# Designing a minibinder for 5-hydroxyisourate hydrolase

The target is 5-hydroxyisourate hydrolase from Alphaproteobacteria.

Target sequence: MAETSKADGGRLTTHVLDTATGKPAAGLSIALYRLDGSARTHLKTVATNADGRCDAALLAGAEFRAGEYELVFAAGDYLRGQGTKLPEPAFLDSVPIRFGMAEAVHYHVPLLISPYGYSTYRGS

Starting binder: GNEEDDDDLEEEMLDLMEFFKDQGWLTEKELEEMKRKYKKWRKKSSTREAFFKFLRYLMNFIRKKS

A model of the two together, with the target as the first chain:
């Protein structure tokens, strides 16, 4: 349908994958903030669905604004909910990821999470 | 499943494998082999099933390398 020159506008999406088990990280809480200088504004908090995705884009349409953002993943609560024994304090508990969205295009920011490591990258 | 989600999952798996190659967890030869295997698995099951089964396979493959 859409040509490559037809912009859908900006979108922010994520996908949380439990790399210790190879399964989606379902029910993982994600908080989204916008950063403006020293200000940190909470925009929303959602949980991943059964596929490790959010039911709706984190930002889309009129909500999208180029700028600096932070996603905070409640990884420790997720891992404990799966029955994983974690030390106290856990090595990875709250996982913040700060990133920039310079253009009104799609930004896919997945999180690969395990008890002692995580990775993120910009997907397609 | 949902065709839009299926297209997204295919792109996500390819992006993931490219990311692993960039990190040095897969060689270029291994990357091409993994792409071929994923394509075959996708033909045998739904895209959602293939994605999560292959993710498990891929993570096990990386862990077993020595």
């Amino acid at each position: 349908m859409a040509e490559t020159s037809k912009a859908d506008g900006g979108r922010l999406t994520t996908h949380v994958l439990d790399t210790a088990t190879g399964k989606p990280a379902a029910g993982l809480s994600i908080a989204l903030y916008r950063l403006d200088g020293s200000a940190r504004t909470h925009l929303k908090t959602v949980a991943t669905n059964a596929d490790g995705r959010c039911d709706a884009a984190l930002l889309a349409g009129a909500e999208f604004r180029a700028g600096e953002y932070e996603l905070v993943f409640a990884a420790g609560d997720y891992l404990r909910g799966q029955g994983t024994k974690l030390p106290e304090p856990a090595f990875l508990d709250s996982v913040p990821i700060r990133f920039g969205m310079a253009e009104a295009v799609h930004y896919h920011v997945p999180l690969l999470i395990s008890p002692y490591g995580y990775s993120t990258y910009r997907g397609s | 499943g949902n065709e839009e989600d299926d297209d997204d999952l295919e792109e996500e798996m390819l992006d993931l494998m490219e990311f692993f190659k960039d990190q040095g967890w897969l060689t270029e030869k291994e990357l091409e082999e993994m792409k071929r295997k994923y394509k075959k698995w996708r033909k045998k099951s739904s895209t959602r099933e293939a994605f999560f089964k292959f993710l498990r396979y891929l993570m096990n493959f990386i862990r077993k390398k020595s």

All structures and outcomes here are computed predictions, untested by experiment.

## The binder's first and third helices

The starting binder is our first incumbent, the design to beat. Its Leu9 grazes the target's His15 and Arg53, and its Arg56 sits near the target's similarly charged Lys23. What is your verdict on L9I+R56K: a help, a hindrance, or neither?

Prediction: A hindrance. Both new side chains only skim the target, and binder Glu12 stops packing against target His108. That indirect loss may contribute.

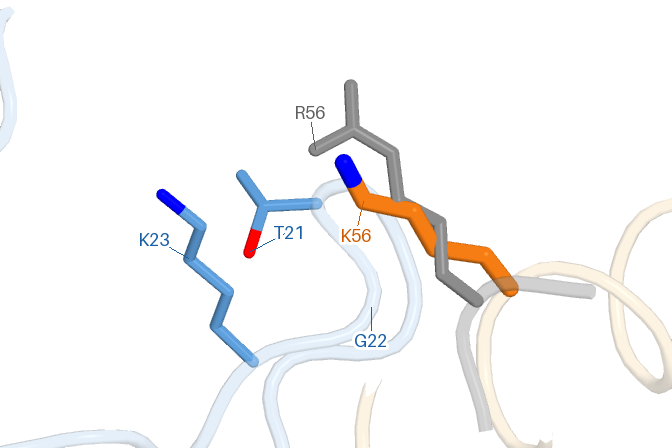
R56K, with the old side chain gray, the new one orange, and target Thr21, Gly22 and Lys23 blue. In every panel, a dashed line is a polar contact in that particular model; some don't hold up in repeat predictions, and the text doesn't count them.

Binder Glu11 brushes target Ser124, and binder Met59 rests on target Thr19. Which label fits E11R+M59L: beneficial, detrimental, or neutral?

Prediction: Beneficial, and this mutant becomes the incumbent. Leu59 keeps the Thr19 contact, while Arg11 lies against Ser124 and hydrogen-bonds to its backbone. Arginine's reach and donor groups plausibly help, though either mutation could be responsible.

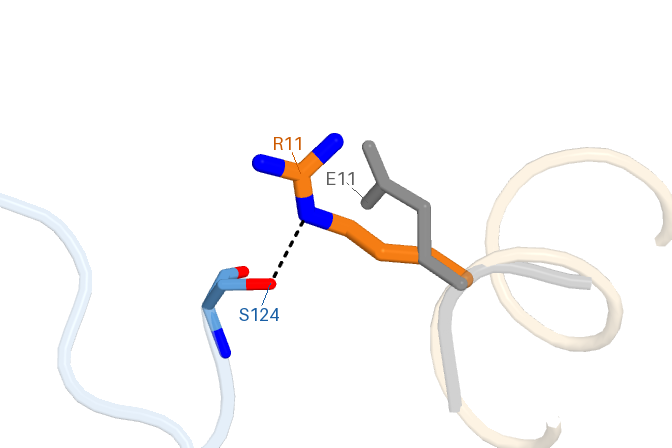
E11R beside target Ser124.

In the binder, Asp8 grazes target Arg53, Phe19 covers target Ser119 and Tyr121, Leu59 meets target Thr19, and Met34 has no lasting contact. Does D8E+F19H+M34K+L59M reduce predicted affinity?

Prediction: No, it leaves it about as is, and the incumbent stays. His19 hydrogen-bonds to Ser119, but binder Leu16 loses its packing, so gains and losses may cancel.

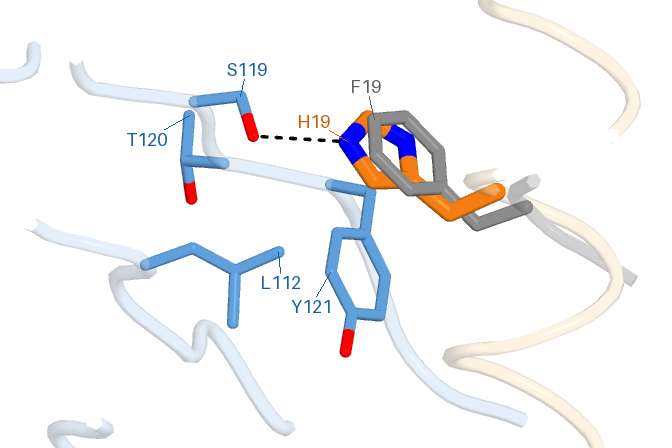
F19H beside target Ser119 and Tyr121.

Binder Phe19 still covers target Ser119 and Tyr121, while binder Phe52 lies against target Leu17 and Pro24. How would F19H+F52Y change engagement with the target?

Prediction: It strengthens engagement, and both mutations are kept. His19 again bonds to Ser119, and Tyr52 adds hydrogen bonds to target His15 and Asp51. A ring with a hydroxyl seems to suit this partly polar patch, although its effect is not isolated.

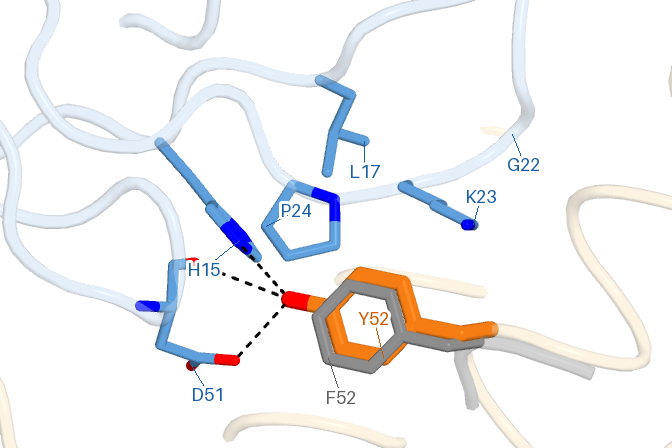
F52Y among target His15, Leu17, Pro24 and Asp51.

Binder Asp15 nestles against target Gly123 and Ser124, hydrogen-bonding to the serine's side chain and backbone. Binder Arg63 bonds to the backbone of target Thr19. Can D15N+R63L be regarded as beneficial?

Prediction: No, it is detrimental. Asn15 keeps the side-chain bond to Ser124 but loses the backbone one, and Leu63 lets go of the target. Losing two backbone attachments probably explains the decline.

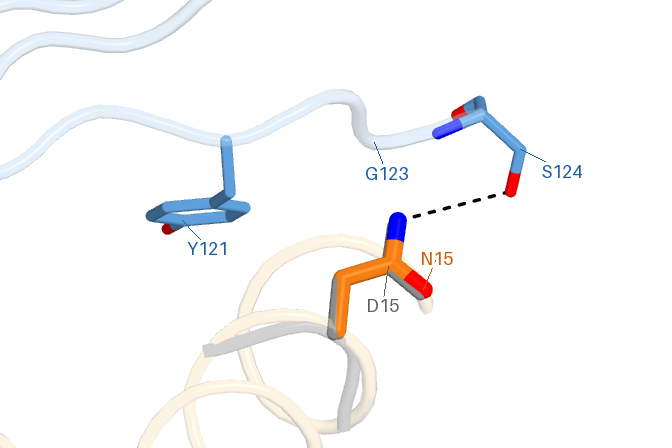
D15N beside target Gly123 and Ser124.

The binder's Arg11 and Leu59 rest on the target's Ser124 and Thr19, respectively. Is R11Q+L59Q likely to make the binder stickier?

Prediction: No, likely far less sticky. Both glutamines keep those partners, but binder Arg63 loses its bond to Thr19, and the binder's rings at 51 and 52 lose some packing. Position 59 may prefer a nonpolar side chain, though the contacts hardly explain so large a drop.

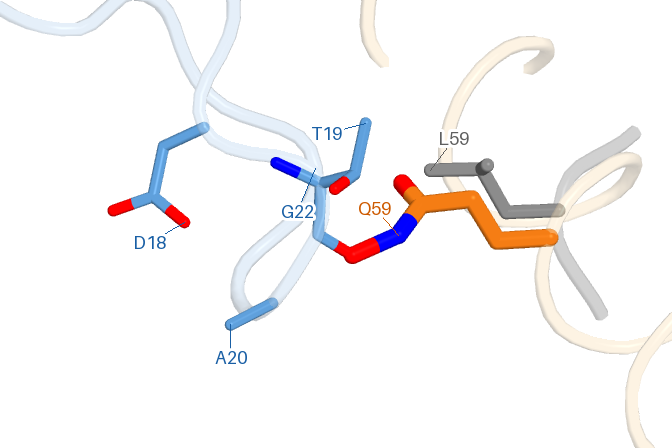
L59Q beside target Thr19 and Ala20.

## Around the target's His15, Asp51 and Arg53

Binder Tyr52 hydrogen-bonds to target His15 and Asp51, and binder Phe20 leans on target Leu112. The binder's Gly1 and Glu4 have no stable partners. Is G1S+E4K+F20D+Y52L a help, a hindrance, or neither?

Prediction: A major hindrance. The mutant cannot be placed reliably on the target. Likely reasons are that Leu52 cannot make tyrosine's side-chain hydrogen bonds and that Asp20 brings charge to a nonpolar contact.

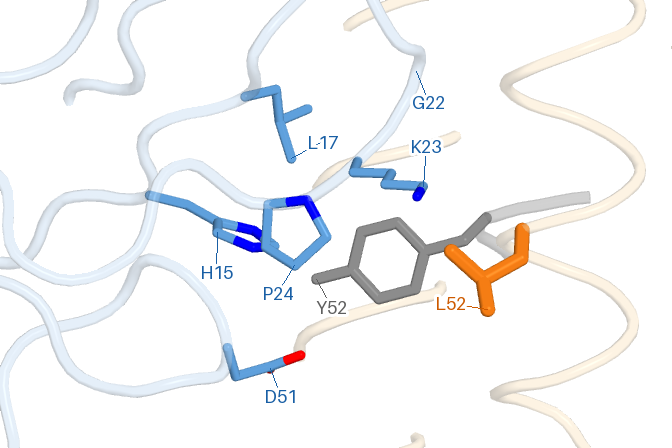
Y52L, overlaid on the incumbent's pose, near target His15, Pro24 and Asp51.

Binder Glu12 has three target partners: a salt bridge to Arg53, a hydrogen bond to His15 and packing against His108. Binder Arg63 holds the backbone of target Thr19. Would you label E12Y+R63M beneficial, detrimental, or neutral?

Prediction: Strongly detrimental. Tyr12 retains only the His108 contact, and Met63 has no lasting partner. New packing elsewhere apparently cannot replace the lost polar interactions.

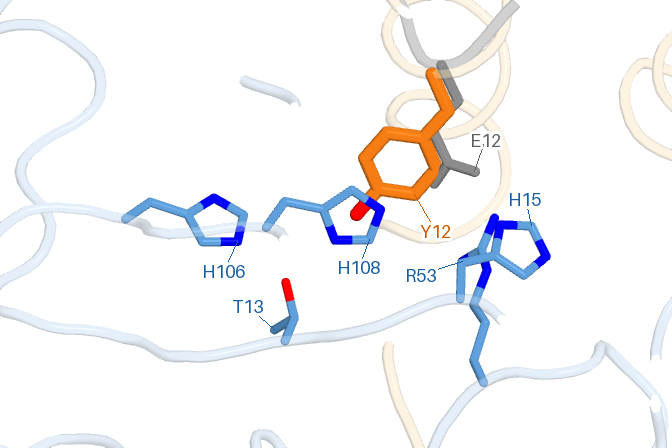
E12Y among target His15, Arg53 and His108.

Binder Glu4 makes no regular contact, while binder Arg48 forms a salt bridge with target Asp51. Does E4V+R48K reduce modelled affinity?

Prediction: No, it raises it, making this the incumbent. Lys48 only grazes Asp51, but Val4 settles against target Arg53, and binder Tyr52 gains packing with target His15. The added packing may outweigh the salt bridge, since exposed ion pairs often contribute little.

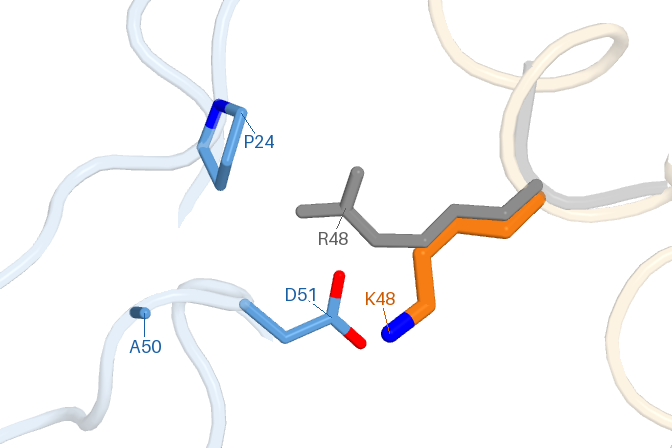
R48K beside target Asp51.

Binder Glu12 pairs with target Arg53. The binder's Phe51, Leu55 and Leu59 form a nonpolar stripe over the target's His15, Leu17, Gly22 and Thr19. How would E12R+F51N+L55P+L59A change engagement?

Prediction: It weakens engagement greatly, leaving no trustworthy binding arrangement. Arg12 would face a like charge, Asn51 and Ala59 offer less nonpolar surface, and Pro55 could disrupt the helix. Any of these might be responsible.

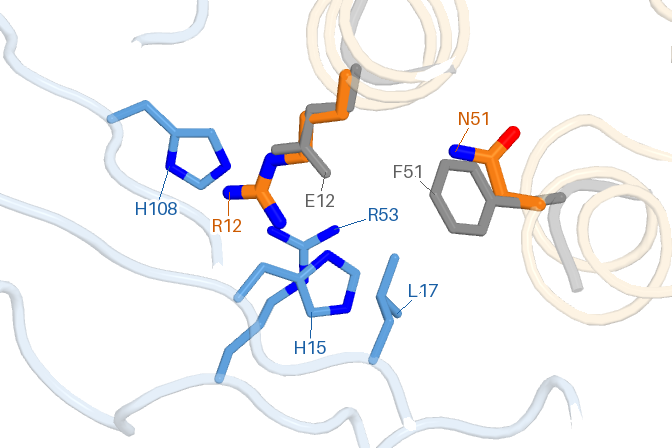
E12R+F51N, overlaid on the incumbent's pose, near target His15, Leu17 and Arg53.

Binder Phe51 lies across target His15 and Leu17, and binder Arg56 bonds to the backbone of target Gly22. Can F51Y+R56H be considered beneficial?

Prediction: No, it is essentially inconsequential and is not kept. His56 preserves the backbone bond. Tyr51 holds His15 but gives up Leu17, which binder Leu16 picks up, perhaps compensating.

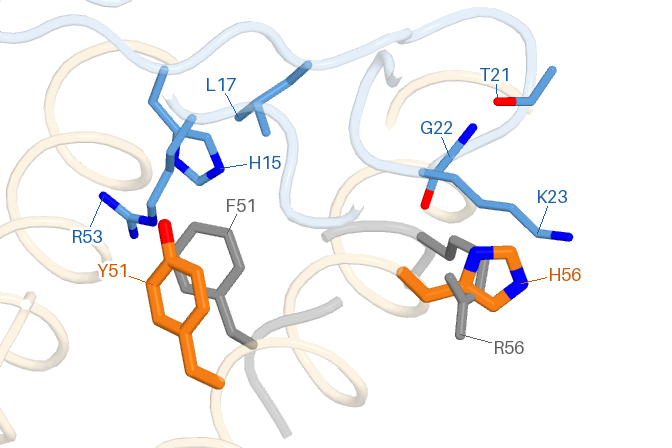
F51Y+R56H with target His15, Leu17, Gly22 and Lys23.

Binder Phe51 still covers target His15 and Leu17. The binder's Arg11 and Leu59 touch target Ser124 and Thr19, while its Met34 has no partner. Is R11E+M34K+F51D+L59M likely to make it stickier?

Prediction: No, likely much less sticky. Glu11 and Met59 stay in contact, but Asp51 disengages and binder Asp15 loses its packing. Replacing a broad ring with a small charged group is the most plausible cause.

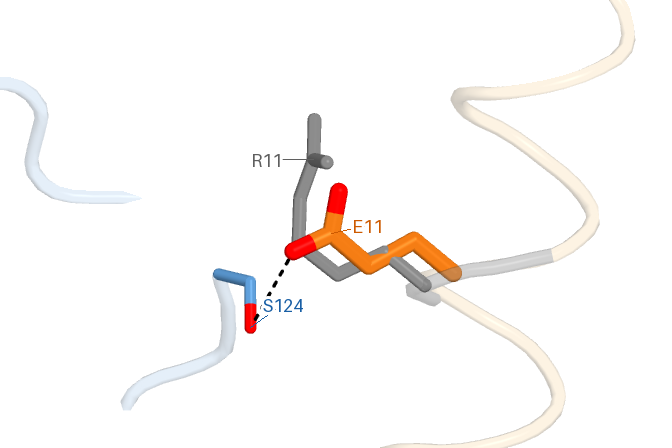
R11E beside target Ser124.

## Polar contacts and the target's C-terminal stretch

The binder's Asn2 bonds to the backbone of target Cys54, and its Val4 meets target Arg53. Its Asp15 and His19 hydrogen-bond to target Ser124 and Ser119, respectively. What is your verdict on N2T+V4F+D15R+H19Y: help, hindrance, or neither?

Prediction: A severe hindrance. No dependable placement emerges, so the new contacts are unknown. Three hydrogen-bonding residues change at once, and the bulkier Arg15 and Tyr19 may not fit the original geometry.

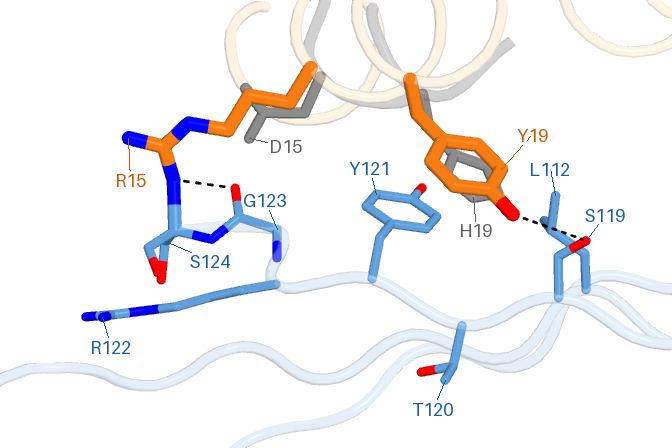
D15R+H19Y, overlaid on the incumbent's pose, near target Ser119, Tyr121 and Ser124.

Return to binder Glu12, which engages target His15, Arg53 and His108, and binder Arg63, which holds target Thr19. Which label suits E12Q+R63P: beneficial, detrimental, or neutral?

Prediction: Highly detrimental. Gln12 hydrogen-bonds to Arg53 but loses the salt bridge and the His15 bond, while Pro63 makes no stable contact. Glutamine is close to glutamate in shape, which suggests that charge matters, although proline may also distort the helix end.

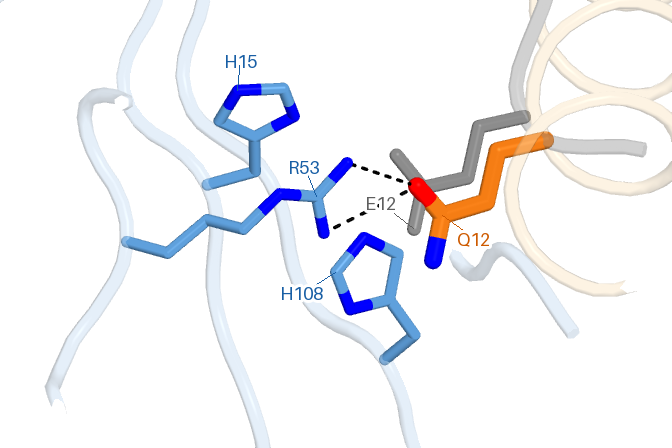
E12Q among target His15, Arg53 and His108.

Binder Asp15 grips target Gly123 and Ser124, and binder His19 meets target Ser119 and Tyr121. Does D15L+H19I reduce expected affinity?

Prediction: Yes, it reduces it sharply, and the binder's position becomes uncertain. Neither new side chain can hydrogen-bond, which probably leaves both target serines without their binder partners.

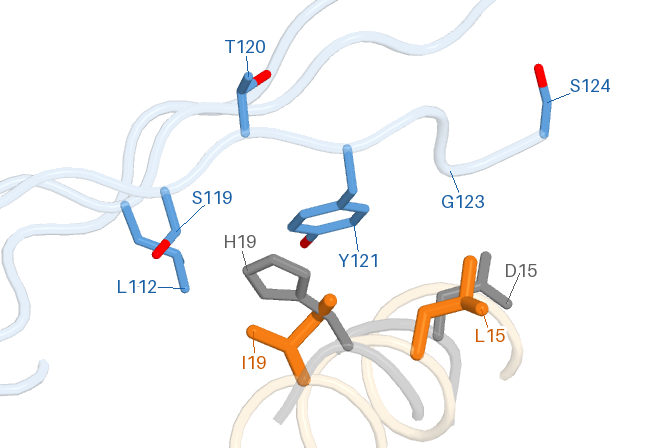
D15L+H19I, overlaid on the incumbent's pose, near target Ser119, Tyr121 and Ser124.

## The target's Leu17 patch and the binder's loops

Binder Ser46 sits in a loop without a target partner, while binder Phe51 covers target His15 and Leu17. How would S46P+F51Y change engagement?

Prediction: It leaves engagement about unchanged, and the incumbent stays. Pro46 remains out of contact, and Tyr51 again keeps His15 but loses Leu17. The extra hydroxyl seems tolerated without offering an advantage.

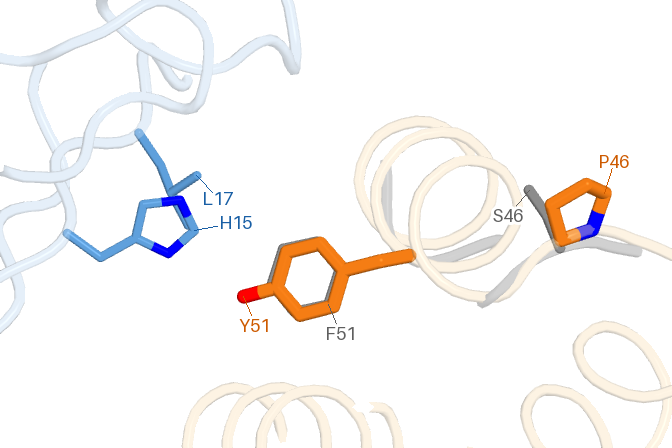
S46P+F51Y with target His15 and Leu17.

Alongside Phe51 on that patch, binder Leu55 touches target Leu17 and Gly22. The binder's Trp25 skims target Ser119, and its Trp41 has no regular contact. Can W25K+W41M+F51W+L55F be regarded as beneficial?

Prediction: Yes, it is beneficial, and all four mutations carry forward. Trp51 and Phe55 keep the same partners, Lys25 and Met41 have none, and binder Leu16 regains target Leu112 and Tyr121. The larger side chains at 51 and 55 may fill the patch better, but no mutation is tested alone.

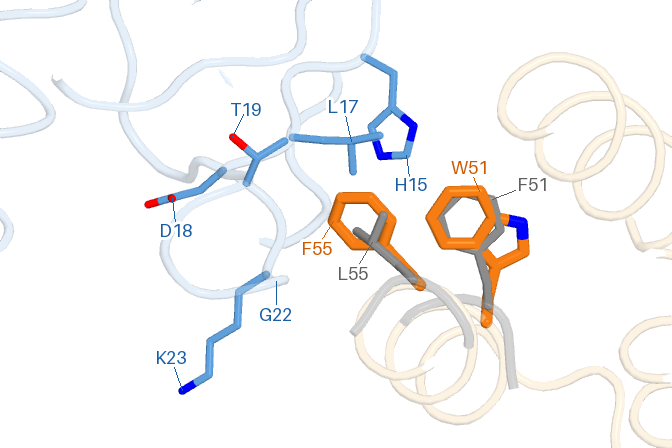
F51W+L55F with target His15, Leu17 and Gly22.

Binder Trp51 now spans target His15 and Leu17, and binder His19 bonds to target Ser119. Is H19F+W51K likely to make the binder stickier?

Prediction: No, likely far less sticky. Phe19 packs without the hydrogen bond, and Lys51 loses hold of the target. Since earlier incumbents carry Phe19, the charge and missing ring at 51 are the stronger suspects.

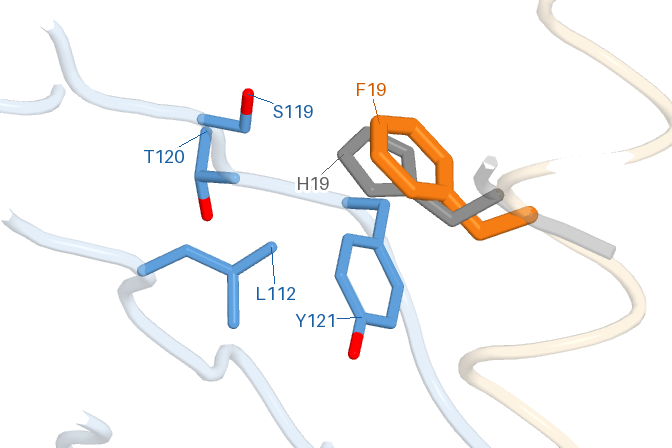
H19F beside target Ser119 and Tyr121.

Binder Asn2 bonds to the backbone of target Cys54 and rests on target Ala56. Binder Glu12 pairs with target Arg53 and touches target His108. Is N2I+E12S a help, a hindrance, or neither?

Prediction: A hindrance. Both replacements make only glancing contact, probably because isoleucine's side chain cannot hydrogen-bond and serine lacks glutamate's reach and charge.

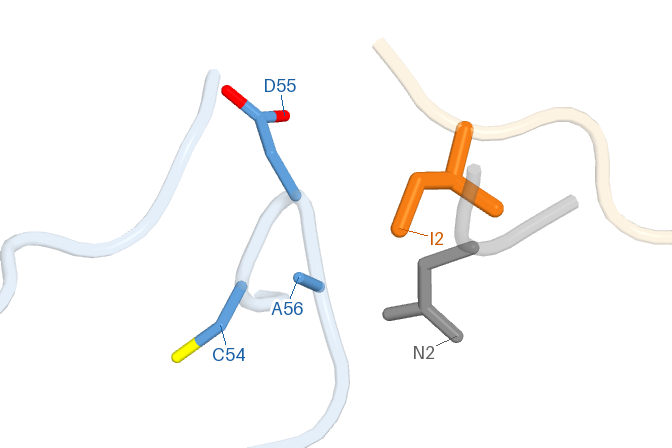
N2I near target Cys54, Asp55 and Ala56, with the old binder overlaid on the new pose.

## The whole interface

The best design is the incumbent produced by W25K+W41M+F51W+L55F, which also carries E11R+M59L, F19H+F52Y and E4V+R48K. It is predicted to be far better than the starting binder, with a confidently modelled interface.

Final binder: GNEVDDDDLEREMLDLMEHFKDQGKLTEKELEEMKRKYKKMRKKSSTKEAWYKFFRYLLNFIRKKS

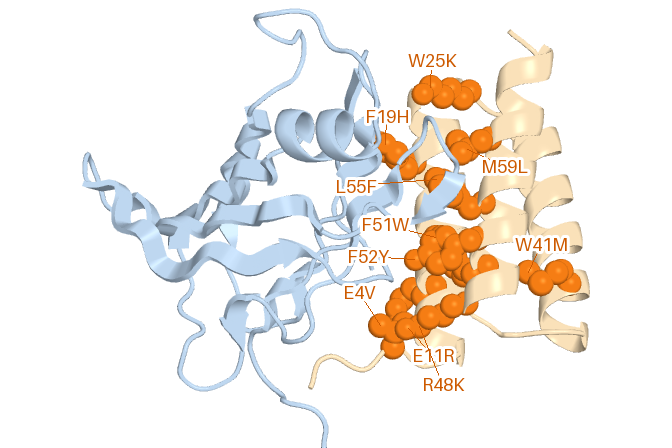
The final complex, with the target pale blue, the binder pale orange, and side chains that differ from the start as orange spheres.

What does this target want from a binder? Because mutations arrive in groups, preferences at single positions are inferences. On the binder's third helix, the predictions favor aromatic rings at 51 and 55 over target His15, Leu17 and Gly22, with tryptophan and phenylalanine the best pair tried. They also favor Tyr52 for hydrogen bonds to target His15 and Asp51, a nonpolar residue at 59 against target Thr19, and donors at 56 and 63 for the backbone of target Gly22 and Thr19.

On the first helix, they favor matched polar groups: Glu12 opposite target Arg53, Arg11 and Asp15 at target Ser124, and His19 at target Ser119. The binder's Leu16 and Phe20 supply nonpolar cover for target Leu112, while its Asn2 and Val4 extend the interface to target Cys54 and Arg53.

The predictions argue against charged or small polar residues at binder position 51, giving up the acids at 12 and 15, removing hydrogen-bonding groups at 52 and 63, and placing proline within the third helix.